The target is a nucleotidyltransferase domain-containing protein from Bacteria, and the binder is a nanobody whose residues are counted sequentially along the chain shown.

Target sequence: MVTKQQIKQLTMKIVRDFNPVRVILFGSYGYGEPDENSDVDLLVVLPSVENRIRKSSEIHRSVFSGFPLDVIVYSEQSLNERLKKEDFFLREIIQKGQLLYETPDA

Starting binder sequence: QVQLVESGGGLVQAGDSLRLSCAASGRTFFLYRMGWFRQAPGKERERVASITGLEIRIDYADSVKGRFTISRDNAKRTLYLQMNTLKPEDTAVYYCAAIDNLKETYWGQGTQVTVSS

Both the complexes described here and the verdicts on binding were computed from models of target and binder together; none of it was measured.

The first mutant carried a single edit in CDR2, G to V at position 53. In the parent, here the starting design, the binder's G53 paired with the target's L99 through a hydrogen bond between the two backbones. Within the binder, the G to V change was predicted to decrease its affinity for the target by a large margin. The model no longer settled on a trustworthy placement, so no new contacts could be read from it. A likely reason is size: valine adds a branched side chain where glycine had none, at a point where the two backbones ran close together. The parent stayed as it was.

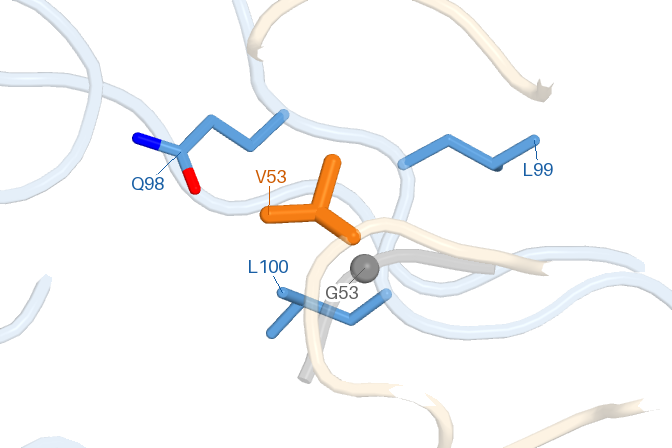
Close-up of G to V at position 53, with the old side chain in gray, the new one in orange and the target's Q98, L99 and L100 in blue. Each close-up shows one of several predicted models, with close polar atoms joined by dashes; the description keeps to bonds found in a majority of the models.

The next mutant combined two edits: F to G at position 30 in CDR1, and E to K at position 55 in CDR2. The binder's F30 rested against the target's Q98, while E55 had only a loose contact with the target's K8. F to G at position 30 with E to K at position 55, against the target: strongly unfavorable, by prediction. Again the modeled placement was too uncertain to show what the new residues touched. One plausible contribution is charge, since the second edit put a lysine near a lysine of the target, but the two edits were not separated. The parent was kept.

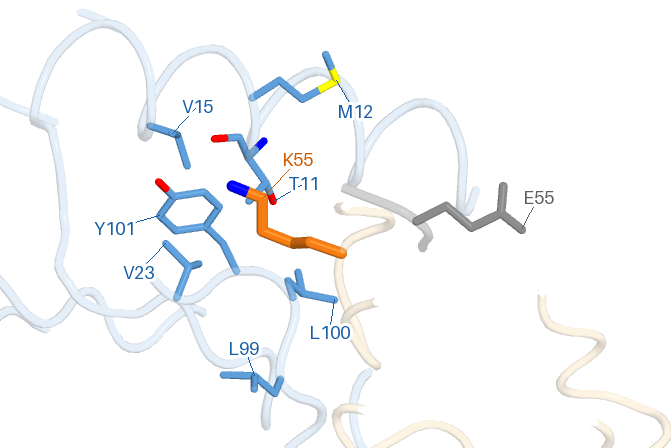
Close-up of E to K at position 55, laid onto the earlier design's pose, with target residues including T11, L99, L100 and Y101.

The third mutant also paired an edit at position 30, this time F to N, with I to T at position 56 in CDR2. F30 had the same contact with Q98 as before, and the binder's I56 lay against the target's K8, T11, L100 and Y101. Here is what the pair did to this binder: it lowered predicted affinity greatly. No reliable placement emerged, so the contacts of N30 and T56 remain unknown. Both edits exchanged a greasy side chain for a polar one, which may have cost hydrophobic contact, though the share of each cannot be told. The parent was unchanged.

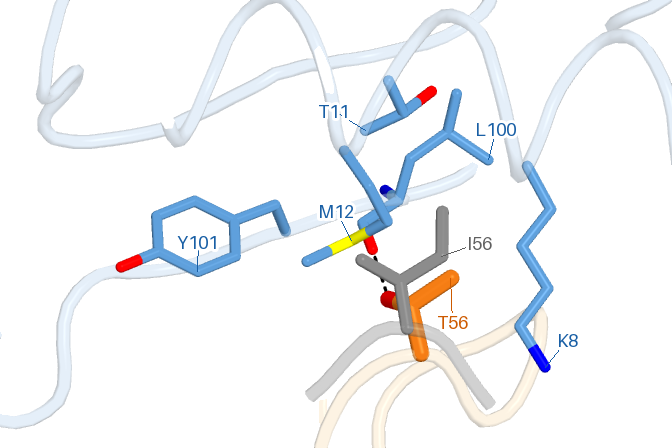
Close-up of I to T at position 56, with the target's K8, T11, M12, L100 and Y101.

A single edit in CDR3 followed, K to R at position 103. The parent's K103 sat near the target's E76, E102 and A106 without making a firm contact with any of them. Within the binder, the K to R change was predicted to increase its affinity for the target. R103 formed salt bridges with both E76 and E102, although it also came close to the target's R22, which carries the same charge. The likely inference is that the attraction to two acidic residues outweighed that one repulsion. This mutant became the new parent.

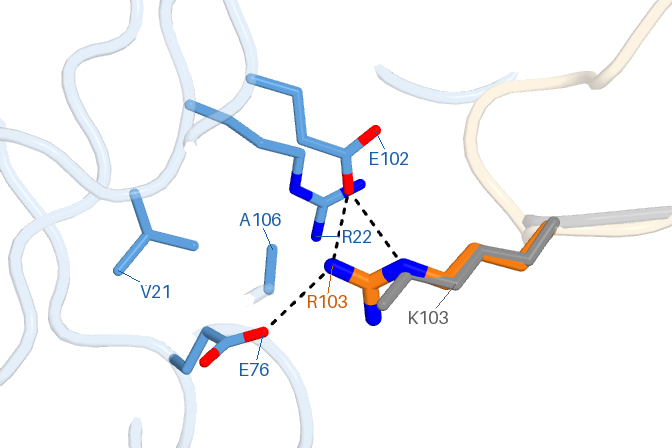
Close-up of K to R at position 103, with the target's V21, R22, E76, E102 and A106.

The next mutant made two edits on that parent: L to N at position 31 in CDR1, and R to Q at position 57 in CDR2. The binder's L31 touched the target's K96 and G97, and R57 lay against Y101 and P104. L to N at position 31 with R to Q at position 57, against the target: favorable, by prediction. The side chain of N31 hydrogen-bonded to the backbone of Q95 while keeping contact with K96, and that of Q57 hydrogen-bonded to the backbone of E102 while keeping contact with Y101. Nearby, the binder's E55 gained a salt bridge with the target's K4, while L54 lost its contact with K8 and I56 its contact with Y101. The new hydrogen bonds probably helped, but the credit cannot be divided between the edits. Both were carried forward in the new parent.

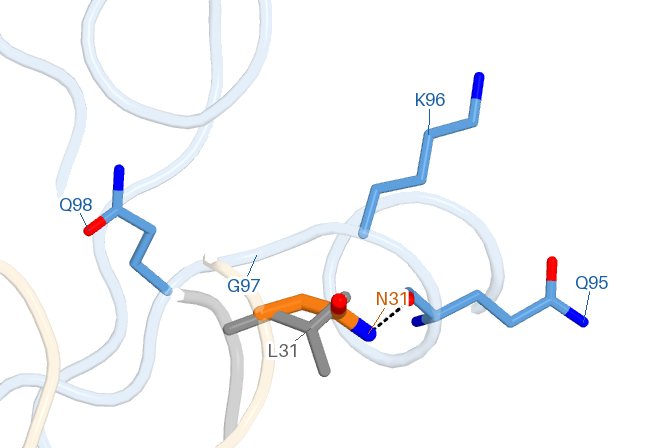
Close-up of L to N at position 31, with the target's Q95, K96, G97 and Q98.

Position 30 was then edited alone, F to L. In the parent, the binder's F30 touched the target's Y31 and Q98. Here is what F to L at position 30 did to this binder: it raised predicted affinity. L30 kept the contact with Q98 and gave up the one with Y31. The contact list does not explain a gain; perhaps the smaller, still greasy side chain simply fitted better. The mutant became the parent.

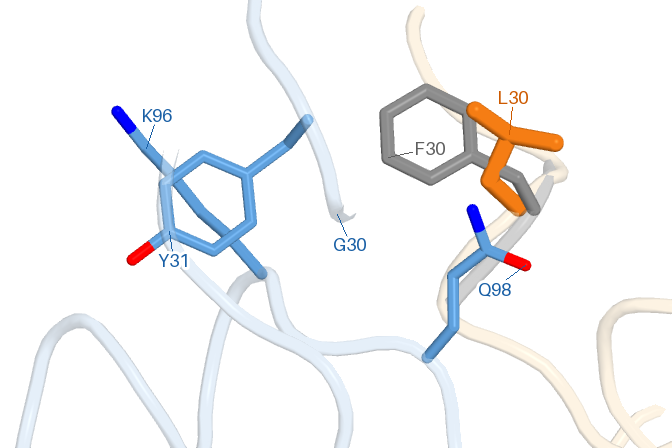
Close-up of F to L at position 30, with the target's G30, Y31, K96 and Q98.

Next came Q to I at position 57. The parent's Q57 lay against the target's Y101 and hydrogen-bonded through its side chain to the backbone of E102. Within the binder, the Q to I change was predicted to decrease its affinity for the target greatly. I57 held no lasting contact with the target at all. Isoleucine's side chain cannot form hydrogen bonds, so the loss of that link is a likely part of the cause. The parent stayed.

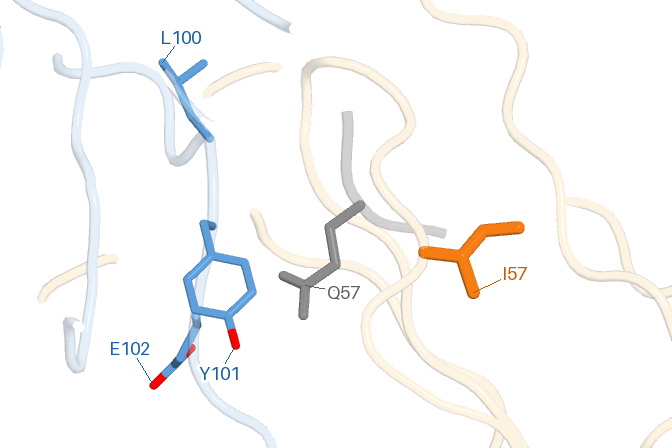
Close-up of Q to I at position 57, with the target's L100, Y101 and E102.

The following mutant joined T to A at position 52 in CDR2 with R to K at position 103. The binder's T52 touched the target's L99 and L100 and hydrogen-bonded through its side chain to the backbone of L100; R103 held its salt bridges to E76 and E102. T to A at position 52 with R to K at position 103, against the target: strongly unfavorable, by prediction. A52 kept only faint contact with L99 and L100, and K103 kept the salt bridge to E102 but not the one to E76. Alanine has no hydroxyl group with which to hydrogen-bond, so both edits plausibly cost something, in unknown proportion. The parent was retained.

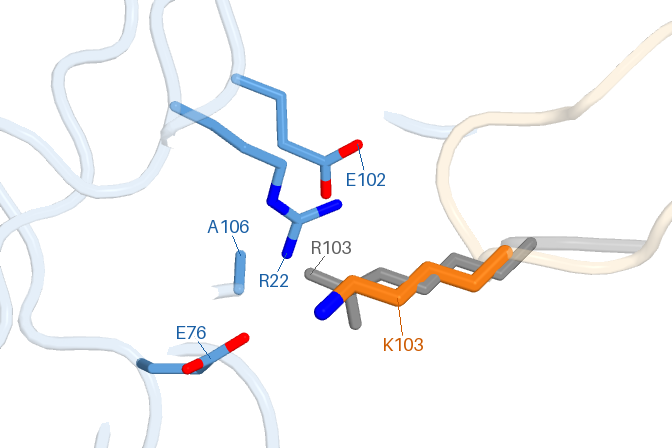
Close-up of R to K at position 103, with the target's R22, E76, E102 and A106.

One position further along CDR3, E was changed to R at position 104. The parent's E104 had no lasting contact with the target. Here is what E to R at position 104 did to this binder: it kept predicted affinity about the same. R104 made no lasting contact either. Even a full reversal of charge seems to matter little where the side chain does not reach the target. The parent was left as it was.

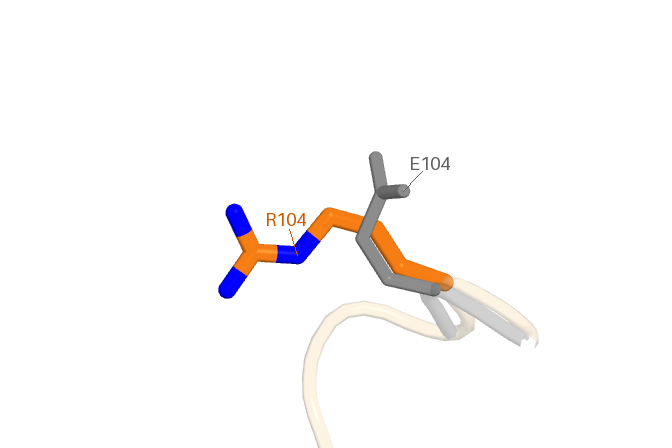
Close-up of E to R at position 104, where no target residue is close enough to be drawn.

Position 52 was then edited by itself, T to S. T52 still had its contacts with L99 and L100 and its hydrogen bond to the backbone of L100. Within the binder, the T to S change was predicted to decrease its affinity for the target by a large margin. S52 kept the hydrogen bond and the contact with L100, but lost the one with L99. Serine lacks threonine's methyl group, and that missing greasy surface is the likeliest visible reason, though the size of the drop is more than the contacts alone would suggest. The parent did not change.

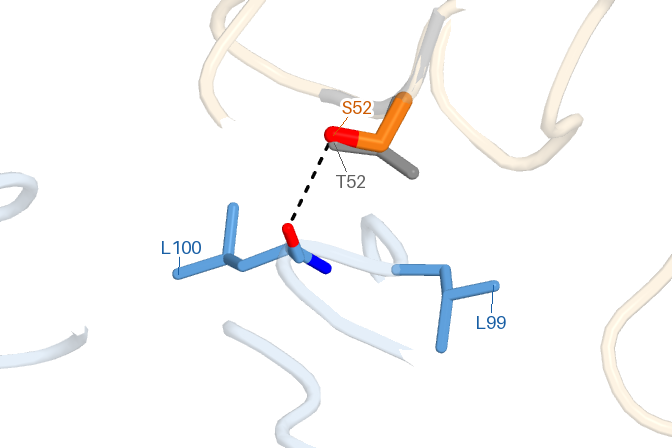
Close-up of T to S at position 52, with the target's L99 and L100.

Another double mutant brought L to M at position 30 together with N to F at position 101 in CDR3. L30 touched Q98. The binder's N101 did more: its backbone hydrogen-bonded to the target's R22, its side chain hydrogen-bonded to the backbone of I94 and G97, and it lay against I94. L to M at position 30 with N to F at position 101, against the target: strongly unfavorable, by prediction. M30 still touched Q98, but F101 had no hydrogen bonds and instead lay against R22, L79, L83 and I94. The binder's R33 also lost its contact with L99, and L102 its contact with I94. Phenylalanine's side chain cannot replace asparagine's hydrogen bonds, which probably mattered, although the edits were tested only together. The parent remained.

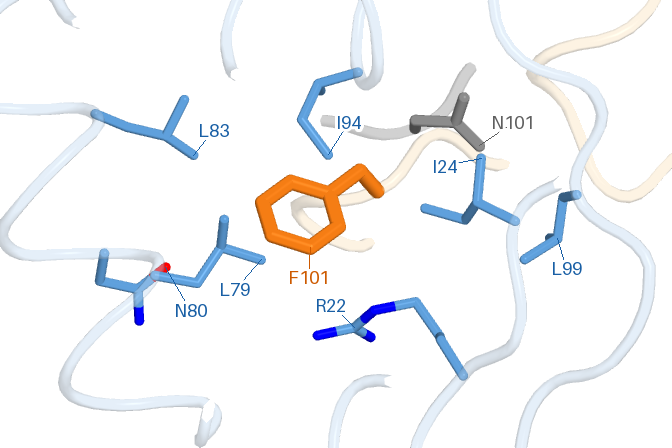
Close-up of N to F at position 101, with target residues including R22, L79, L83 and I94.

The next pair was L to S at position 30 and L to F at position 54 in CDR2. L30 touched Q98, and the binder's L54 lay against the target's K4, I7 and L100. Here is what the pair did to this binder: it lowered predicted affinity. S30 still touched Q98, while F54 kept K4 and I7, reached L25 and lost L100. The loss of greasy surface at position 30 may have contributed, but this mutant cannot say which edit did the harm. The parent was kept.

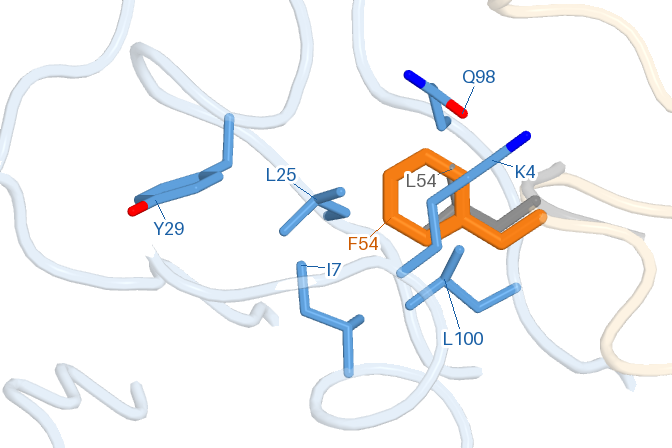
Close-up of L to F at position 54, with target residues including K4, I7, L25 and L100.

Two neighboring CDR2 positions were then edited together, L to E at position 54 and I to W at position 56. L54 had the contacts just described, and I56 lay against K8, T11 and L100. Within the binder, the paired change was predicted to decrease its affinity for the target greatly. E54 was left with a hydrogen bond from its backbone to K4. W56 touched K4, I7, K8 and L100 and hydrogen-bonded to Q98, but L30 lost its contact with Q98, and T52 lost both its hydrogen bond and its contact with L100. Placing a charged side chain where leucine had met I7 and L100 was probably costly, though tryptophan's bulk may have shared the blame. The parent stood.

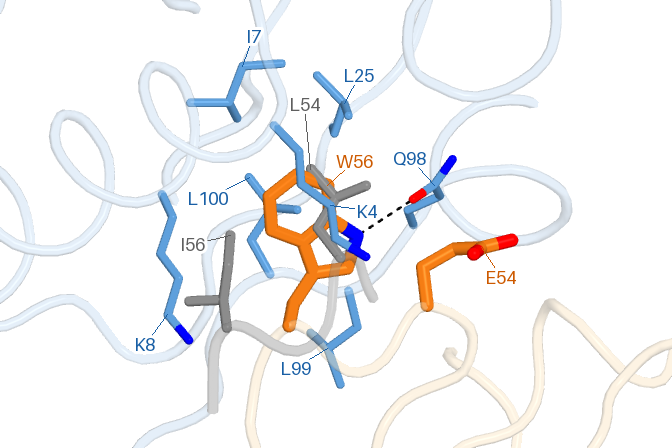
Close-up of L to E at position 54 and I to W at position 56, with target residues including K4, I7, K8, Q98 and L100.

L to F at position 54 was next made alone, on the same parent contacts with K4, I7 and L100. L to F at position 54, against the target: strongly unfavorable, by prediction. F54 kept all three contacts and added L25 and Q98, so the contacts do not explain the result. The larger aromatic ring may have fitted less comfortably than leucine. The parent was unchanged.

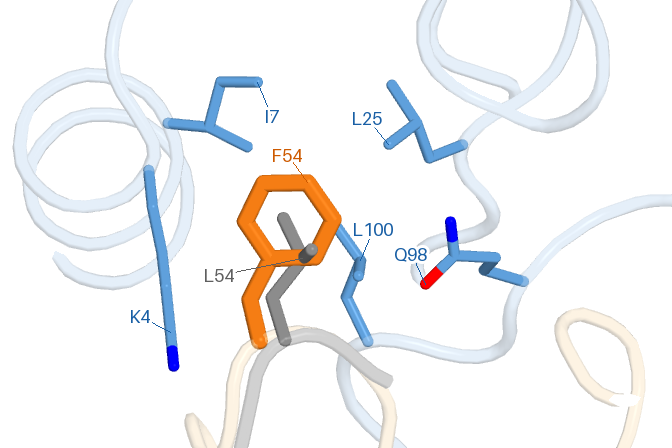
Close-up of L to F at position 54, with the target's K4, I7, L25, Q98 and L100.

A single edit followed at position 55, E to S. The parent's E55 formed a salt bridge with the target's K4. Here is what E to S at position 55 did to this binder: it lowered predicted affinity. S55 had only a slight contact with K8. Serine carries no charge, so losing the attraction to K4 is the likely reason. The parent was kept.

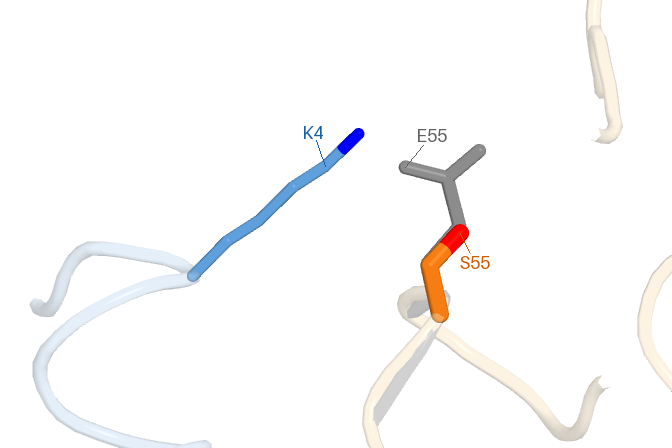
Close-up of E to S at position 55, with the target's K4.

Then L to M at position 30 was combined with L to M at position 102 in CDR3. L30 touched Q98, and the binder's L102 touched the target's I94. Within the binder, the paired change was predicted to leave its affinity for the target about the same. M30 and M102 kept those same contacts. Methionine is also greasy and similar in size to leucine, which fits the small effect. The parent was not replaced.

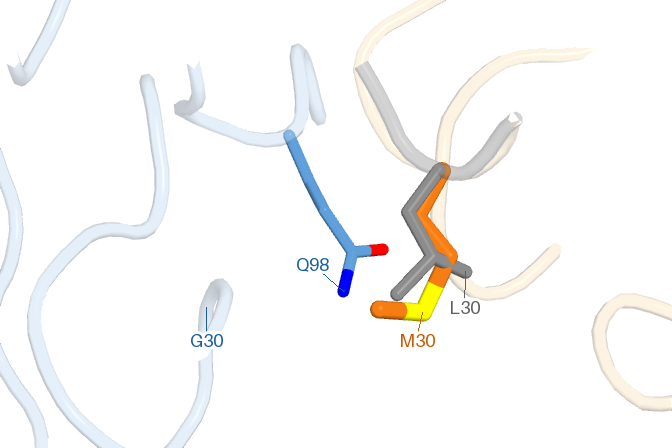
Close-up of L to M at position 30, with the target's G30 and Q98.

That left the parent formed by F to L at position 30 as the best design overall. It differs from the start by L30, N31, Q57 and R103, and its predicted affinity is far better.

Final binder sequence: QVQLVESGGGLVQAGDSLRLSCAASGRTFLNYRMGWFRQAPGKERERVASITGLEIQIDYADSVKGRFTISRDNAKRTLYLQMNTLKPEDTAVYYCAAIDNLRETYWGQGTQVTVSS

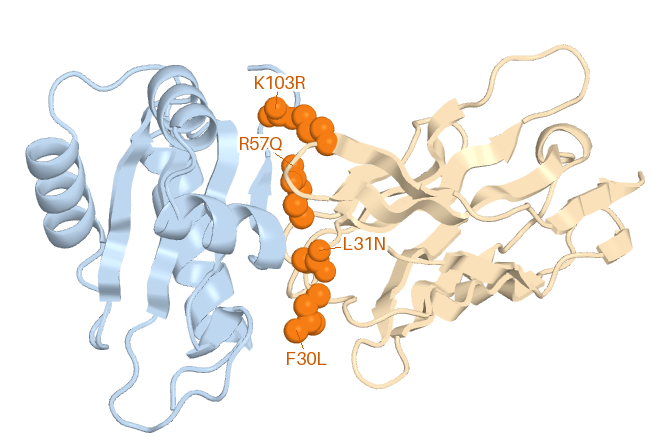
The whole final complex, with the target in pale blue, the binder in pale orange and the side chains that differ from the start as orange spheres.

Taken together, the predictions favor a binder that lines CDR2 along the target's strand from Q98 to E102. Position 53 should stay glycine, since valine was strongly disfavored. Position 52 wants threonine, whose hydroxyl and methyl groups both seem to count: serine alone fared far worse, and alanine did so in a pair. Position 54 wants leucine against K4, I7 and L100; phenylalanine was disfavored even though it touched more, so added contact is no guarantee. Isoleucine is the safest choice at position 56, although threonine and tryptophan failed only alongside other edits. An acidic residue suits position 55, facing K4, and glutamine suits position 57, where isoleucine lost its hold.

In CDR3, the predictions favor arginine at position 103, between E76 and E102, and asparagine at position 101 for its hydrogen bonds, though phenylalanine there was tried only in a pair. Position 102 appears to accept leucine or methionine, and position 104 offers little to gain. In CDR1, leucine was preferred to phenylalanine at position 30, and methionine looked tolerable there; glycine, asparagine and serine appeared only in losing pairs. Asparagine at position 31 arrived with glutamine at position 57, so its own worth is unsettled. Above all, the predictions advise against bulk at position 53, lost hydrogen bonds at positions 52 and 57, and lost negative charge beside K4.